Fitting a Minibinder to a Bacterial SCP2 Domain-Containing Protein

A protein surface that mixes exposed hydrocarbon with charge poses two problems at once. A binder must shield the nonpolar side chains from water while leaving the neighboring charges either solvated or paired. The site considered here, on a bacterial SCP2 domain-containing protein, was such a surface: largely helical, with leucines and isoleucines set among lysines, arginine and glutamate. All structures and effects on binding described here came from computation rather than experiment.

The target sequence was: MKANTEDYLRELKLLAHHLQEEHGQALRELKSPILLTVELPNGQMEHFLISQEGINHTPKPLQVEDRIVLNYKDLIRVIEKPSRLLRYILEGRVKIYGNYKRVLSAIEKVF

The starting binder, 89 residues long, was: MSMKTYEITVEAKYKTGKGEKKTERFSHIVELPDSDEEAQTYFDLRSNLAKKYGKHLVKENELKPEDVEIKVTLKPEEGPALVRRIRLN

Backbone model:
Amino acid sequence: MKANTEDYLRELKLLAHHLQEEHGQALRELKSPILLTVELPNGQMEHFLISQEGINHTPKPLQVEDRIVLNYKDLIRVIEKPSRLLRYILEGRVKIYGNYKRVLSAIEKVF
Amino acid sequence: MSMKTYEITVEAKYKTGKGEKKTERFSHIVELPDSDEEAQTYFDLRSNLAKKYGKHLVKENELKPEDVEIKVTLKPEEGPALVRRIRLN
């Protein structure tokens, strides 16, 4: 049996809570929010707003200039081994939109 | 703002402990604002990421830094490409 959408979203919310606790200083340094979009295995998109206030689920894709997009499996693999993020960005598996300079610089500071 | 299309390529060449040569190549299309400053800034940031990847290769494969060569290219559809060779030592 495969996990349903609610199970995926629950896991993502727990991961978001963990990540905001681990990277609080980097979040406080953000100049503007970044929208994280995760494609679930069923094709649905879930969005998280990364800001100085944390990493919070949002049911609507907000009009945020800076976006990071990746699928659920790749996100889980990055969380398991953060060094994968660099490879996935180089491969184009992780998509970055908007102010590339700001987004890439923020990513560089975390890794 | 006017946008311009580029191909960003990262090529990592290295030797394993047994002397086996390996090449990894990552390439994809990106659209950036059409200005030399934007292209150079993006290229510098991607080069920094590529260098970090090279350091990761050294650590994970127990390589000597001098055995890893990274080449980064940002190529527009027309005009000269930006090219950088990165050493880790």

The binder met the target with its first helix and first two strands. Each mutant was made from the best design so far, the incumbent, and compared with it.

The first mutant, F26I/H56F, was a poorer predicted binder. On the second strand, isoleucine touched target Arg87, Leu90 and Glu91, just as Phe26 had. On the helix, phenylalanine took over the contact of His56 with target Ser83. Binder Arg46 even gained contacts with target Leu90, so the interface offered no clear explanation, and neither mutation could be blamed alone.

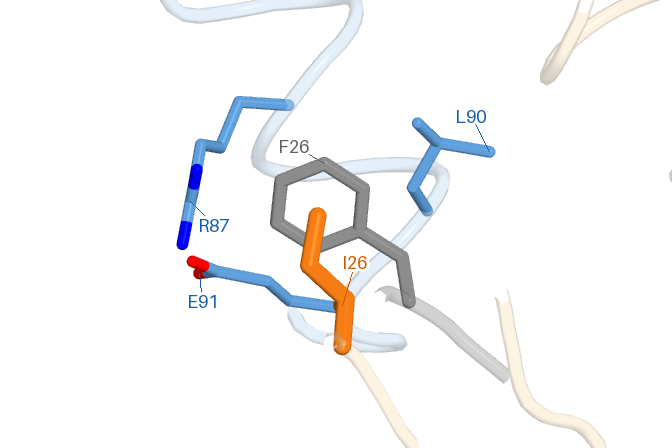
F26I beside target Arg87, Leu90 and Glu91, with the old side chain in gray, the new one in orange and target residues in blue. In every panel, a dashed line is a polar contact in that particular model; the discussion ignores those that don't recur across predictions.

The helix mutant K52H/E60A left predicted binding about the same. Lys52 had hydrogen-bonded to the backbone of target Glu108, whereas histidine lay against target Leu86. Alanine gave up the salt bridge from Glu60 to target Lys81. That ion pair may have been worth little, as is common where water competes for the charges. The starting design remained the incumbent.

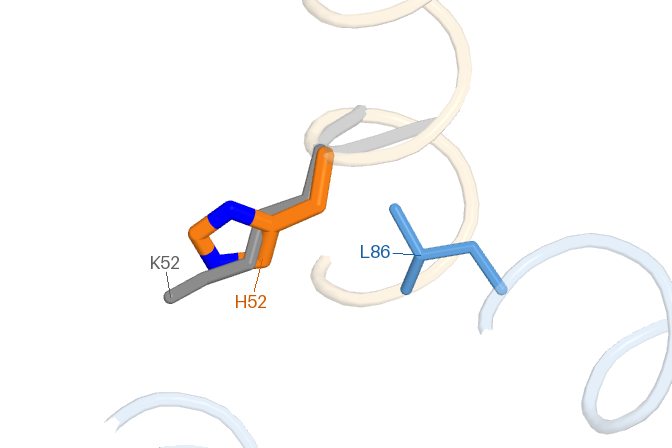
K52H near target Leu86, with the old binder superimposed on the new pose.

K52H alone also made no appreciable difference to the prediction and was not kept. Here histidine replaced the lysine's backbone hydrogen bond with a hydrogen bond of its own to target Glu108 and rested against target Leu86 and Leu104. Binder Leu49 meanwhile lost touch with that same Leu104, suggesting that packing had merely been redistributed.

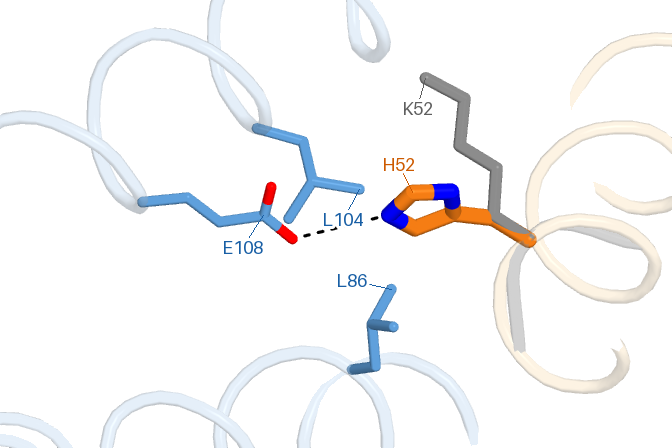
K52H with target Leu86, Leu104 and Glu108, the old binder overlaid on the new pose.

E38M/L45P, both in the helix, was predicted to bind worse. Glu38 had formed a salt bridge with target Lys101, and Leu45 had leaned on the same lysine. Neither replacement held a steady contact with the target. Proline also lacks the amide hydrogen needed for helical hydrogen bonding and may have distorted the helix, although its effect could not be separated from the loss of charge.

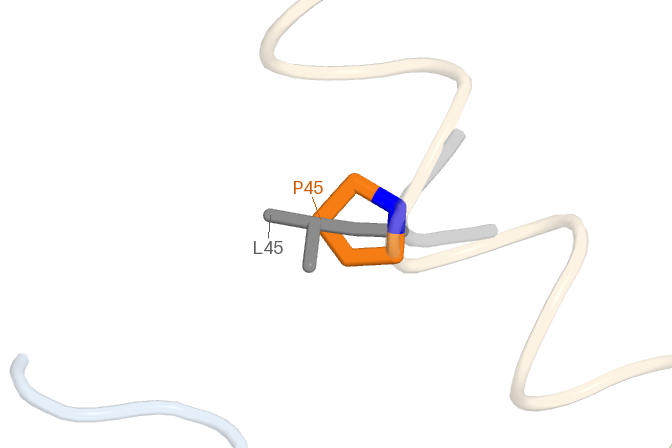
L45P with the old binder overlaid on the new pose and no target residue near enough to draw.

The strand mutation F26M was computed to be favorable, and this mutant became the incumbent. Methionine retained the phenylalanine's contacts with target Arg87, Leu90 and Glu91, while nearby binder His28 gained a hydrogen bond to the backbone of target Gly92. Binder Tyr42 lost contact with target Tyr100. The flexible thioether chain may have let the strand settle more comfortably against the same partners.

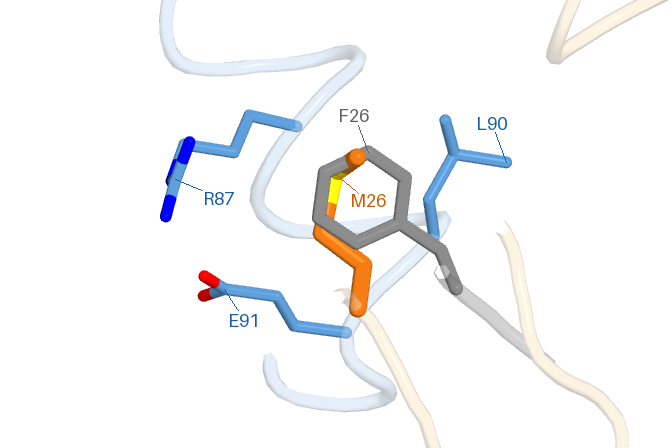
F26M beside target Arg87, Leu90 and Glu91.

With Y53Q, in the helix, predicted binding was far weaker. The tyrosine had covered target Leu86, Arg87 and Leu90, but the glutamine mutant could not be placed on the target with any confidence. A smaller, polar amide was presumably a poor substitute for a broad ring lying over two leucines.

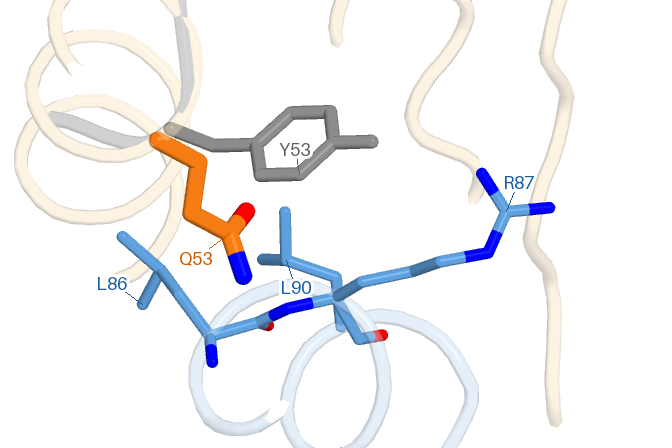
Y53Q superimposed on the earlier design's pose, with target Leu86, Arg87 and Leu90.

Y53F/H56Y was about as likely to bind as the incumbent, by the model, and was set aside. Phenylalanine preserved the packing against target Leu86, Arg87 and Leu90, which suggested that the hydroxyl of Tyr53 was dispensable. One helical turn along, Tyr56 reached target Ser83, whereas His56 in this incumbent had no persistent partner.

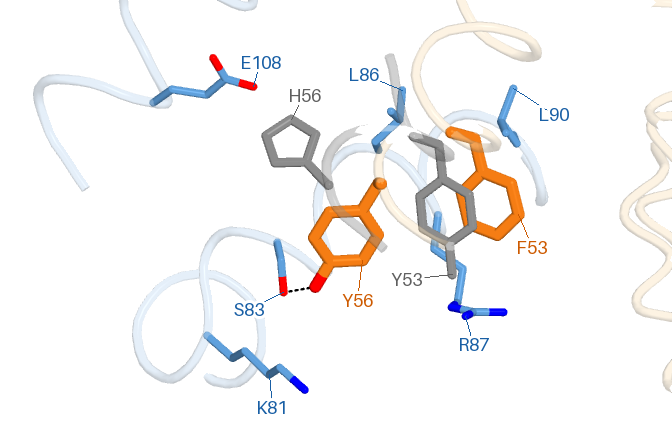
Y53F/H56Y among target Lys81, Ser83, Leu86, Arg87, Leu90 and Glu108.

Y53R was a far poorer predicted binder. The ring's contacts with target Leu86, Arg87 and Leu90 disappeared, arginine found no lasting replacement, and the binder adopted a different pose. A positive charge was probably hard to accommodate beside two leucines and another arginine. Like glutamine, it pointed to a need for nonpolar surface at this position.

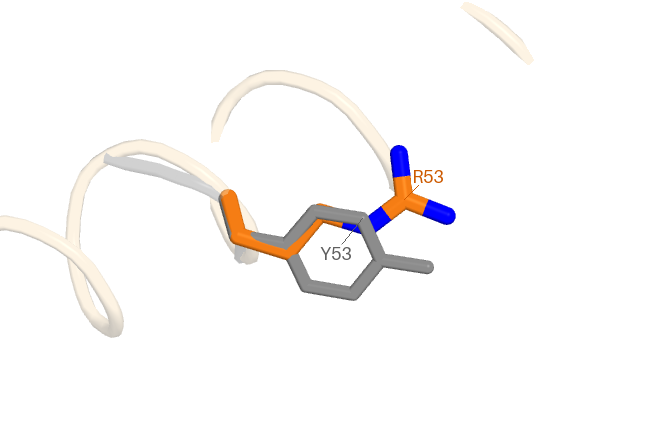
Y53R with the old binder superimposed on the new pose and no target residue within drawing distance.

The mutant H28M/Y53F was predicted to bind better, and both mutations were carried forward. On the second strand, His28 had hydrogen-bonded to the backbone of target Leu90 and Gly92, whereas methionine simply rested against Gly92. Phe53 kept the tyrosine's partners. Farther away, binder Leu32 and Glu38 engaged target Tyr100 and Glu38 paired with target Lys101, while binder Lys52 lost a salt bridge to target Glu108. The benefit may have come from this broader reseating and could not be assigned to either mutation.

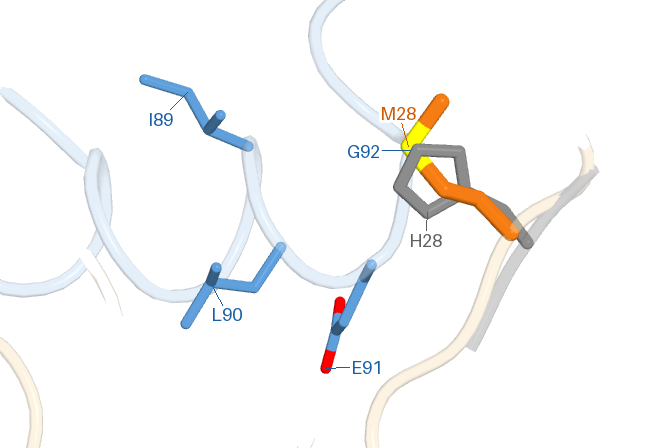
H28M beside target Ile89, Leu90, Glu91 and Gly92, the old binder overlaid on the new pose.

M26Y was computed to be neutral, so methionine stayed. Tyrosine touched the same target residues, Arg87, Leu90 and Glu91. Gains elsewhere came with losses, including the salt bridge from binder Glu24 to target Arg87. Since a ring was tolerated here, the earlier benefit of F26M could not be read as a general penalty on aromatic side chains.

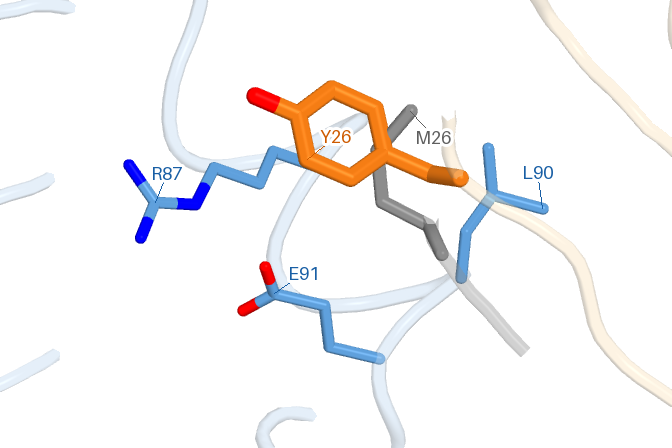
M26Y beside target Arg87, Leu90 and Glu91.

Predicted binding grew stronger with the helix mutation R46M, which joined the incumbent. Arginine had lain against target Ile89 and Leu90 and hydrogen-bonded to their backbone. Methionine only grazed target Leu86, Leu90 and Leu104, but binder Val10 and Met26 now reached target Leu86, and Met28 shifted onto target Leu90. Removing a bulky charged group may have lowered the cost of excluding water and let the strands close over the leucines.

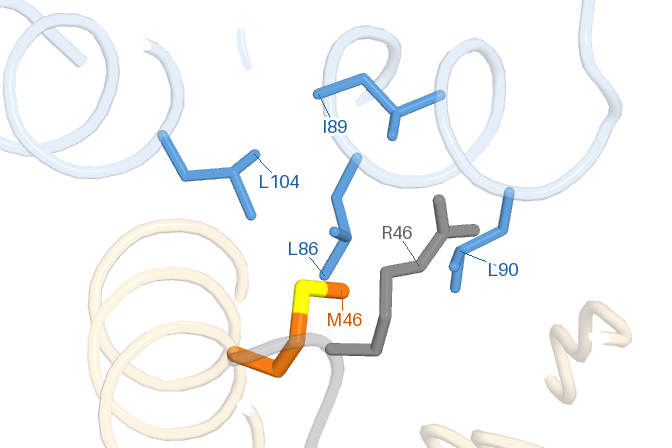
R46M among target Leu86, Ile89, Leu90 and Leu104.

L32A, on the second strand, left the prediction essentially unchanged and was not adopted. Alanine lost the leucine's contact with target Tyr100, but binder Met28 picked up that ring. One nonpolar side chain may thus have compensated for another.

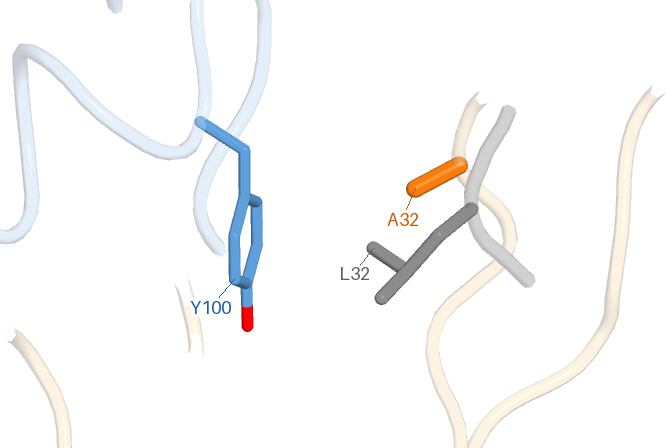
L32A near target Tyr100.

The reversion F53Y was neither a better nor a poorer predicted binder. By this stage Phe53 sat against target Ser83, Leu86 and Phe111, and tyrosine did the same without adding a hydrogen bond. This isolated comparison supported the inference that the ring mattered and the hydroxyl did not. Phenylalanine was retained.

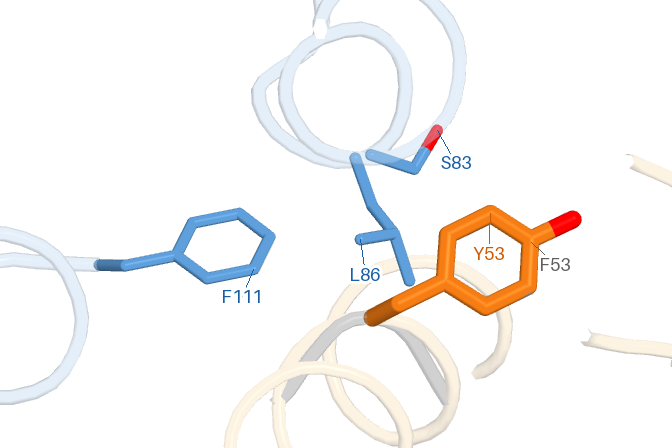
F53Y with target Ser83, Leu86 and Phe111.

M28N was predicted to bind about as well as the incumbent, which stayed in place. Asparagine kept the methionine's contact with target Leu90 and added a hydrogen bond to its backbone, while binder Val10 lost contact with that leucine. This strand position apparently could accept a polar group that had a partner.

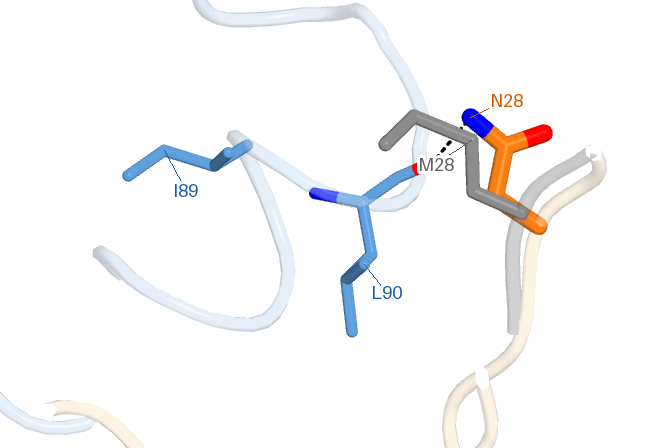
M28N beside target Ile89 and Leu90.

The computed effect of E38Q was negligible, and glutamate was kept. Glutamine preserved the hydrogen bond from the helix to target Tyr100 but, being uncharged, lost the salt bridge to target Lys101. The ion pair therefore seemed to contribute little.

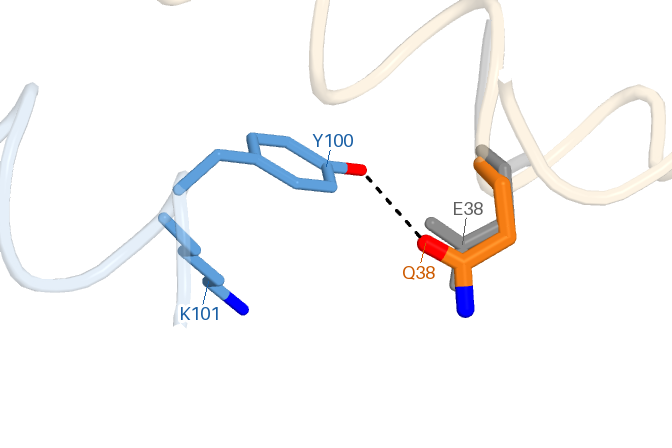
E38Q with target Tyr100 and Lys101.

E60W made the design less likely to bind, by the model. Glu60 had fitted against target Lys81 and Ser83, hydrogen-bonding to both the backbone and the side chain of the serine. Tryptophan touched only the lysine, and binder Leu57 also lost the serine. Because alanine had been tolerated here in an earlier double mutant, the indole's bulk may have mattered as much as the missing hydrogen bonds.

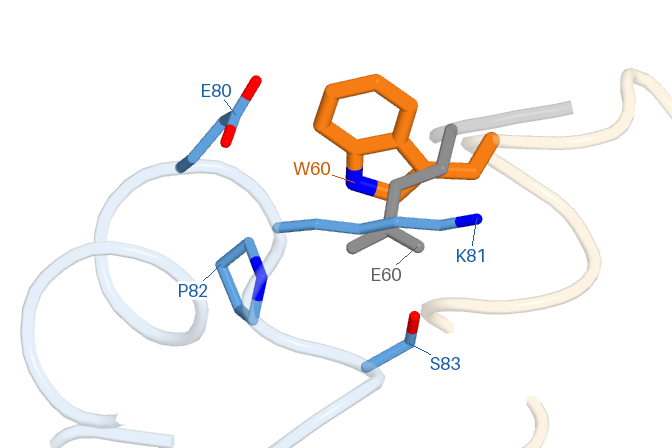
E60W near target Glu80, Lys81, Pro82 and Ser83.

The helix mutant L45A/H56Y was computed to be unfavorable. Leu45 had spanned target Lys101 and Ser105, whereas alanine touched target Leu104 instead, and binder Asn48 and Leu49 lost target Glu108 and Ile107, respectively. Tyr56 kept the histidine's contacts with target Pro82, Ser83 and Phe111 and added a hydrogen bond to the Phe111 backbone. Shortening the leucine was the likelier cause, since H56Y had appeared in a neutral mutant, but neither mutation was tested alone.

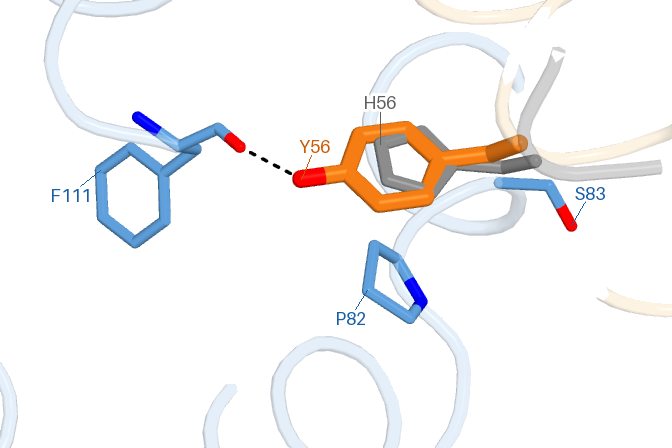
H56Y beside target Pro82, Ser83 and Phe111.

The best design overall was F26M/H28M/R46M/Y53F, a far better predicted binder than the starting protein, with a confidently modelled interface. Its sequence was: MSMKTYEITVEAKYKTGKGEKKTERMSMIVELPDSDEEAQTYFDLMSNLAKKFGKHLVKENELKPEDVEIKVTLKPEEGPALVRRIRLN

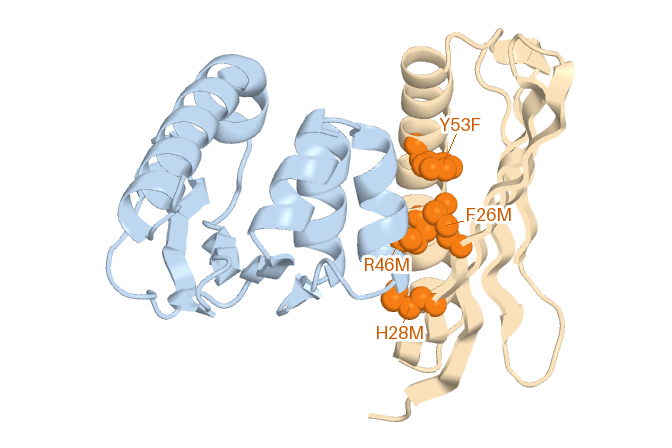
The final complex, with the target in pale blue, the binder in pale orange and side chains that differ from the start as orange spheres.

Taken together, the predictions favored a nonpolar cover over target Leu86 and Leu90, supplied by binder Val10, Met26, Met28 and Phe53, with methionine preferred to arginine nearby at position 46. The clearest preference was for an aromatic ring at binder position 53, where phenylalanine and tyrosine served equally. Position 26 accepted methionine or tyrosine, and position 28 methionine or asparagine. Along the binder helix, Tyr42, Leu45 and Leu49 extended the packing across the target from Tyr100 to Phe111.

Around this core, the modelled interface kept polar links from binder Glu24, Glu38, Lys52 and Glu60 to target Arg87, Tyr100, Glu108 and Ser83, respectively, although the charge at position 38 appeared expendable. The predictions argued against glutamine or arginine at binder position 53, against a bulky ring at position 60 and, less certainly, against replacing Leu45 with a very small or helix-breaking residue.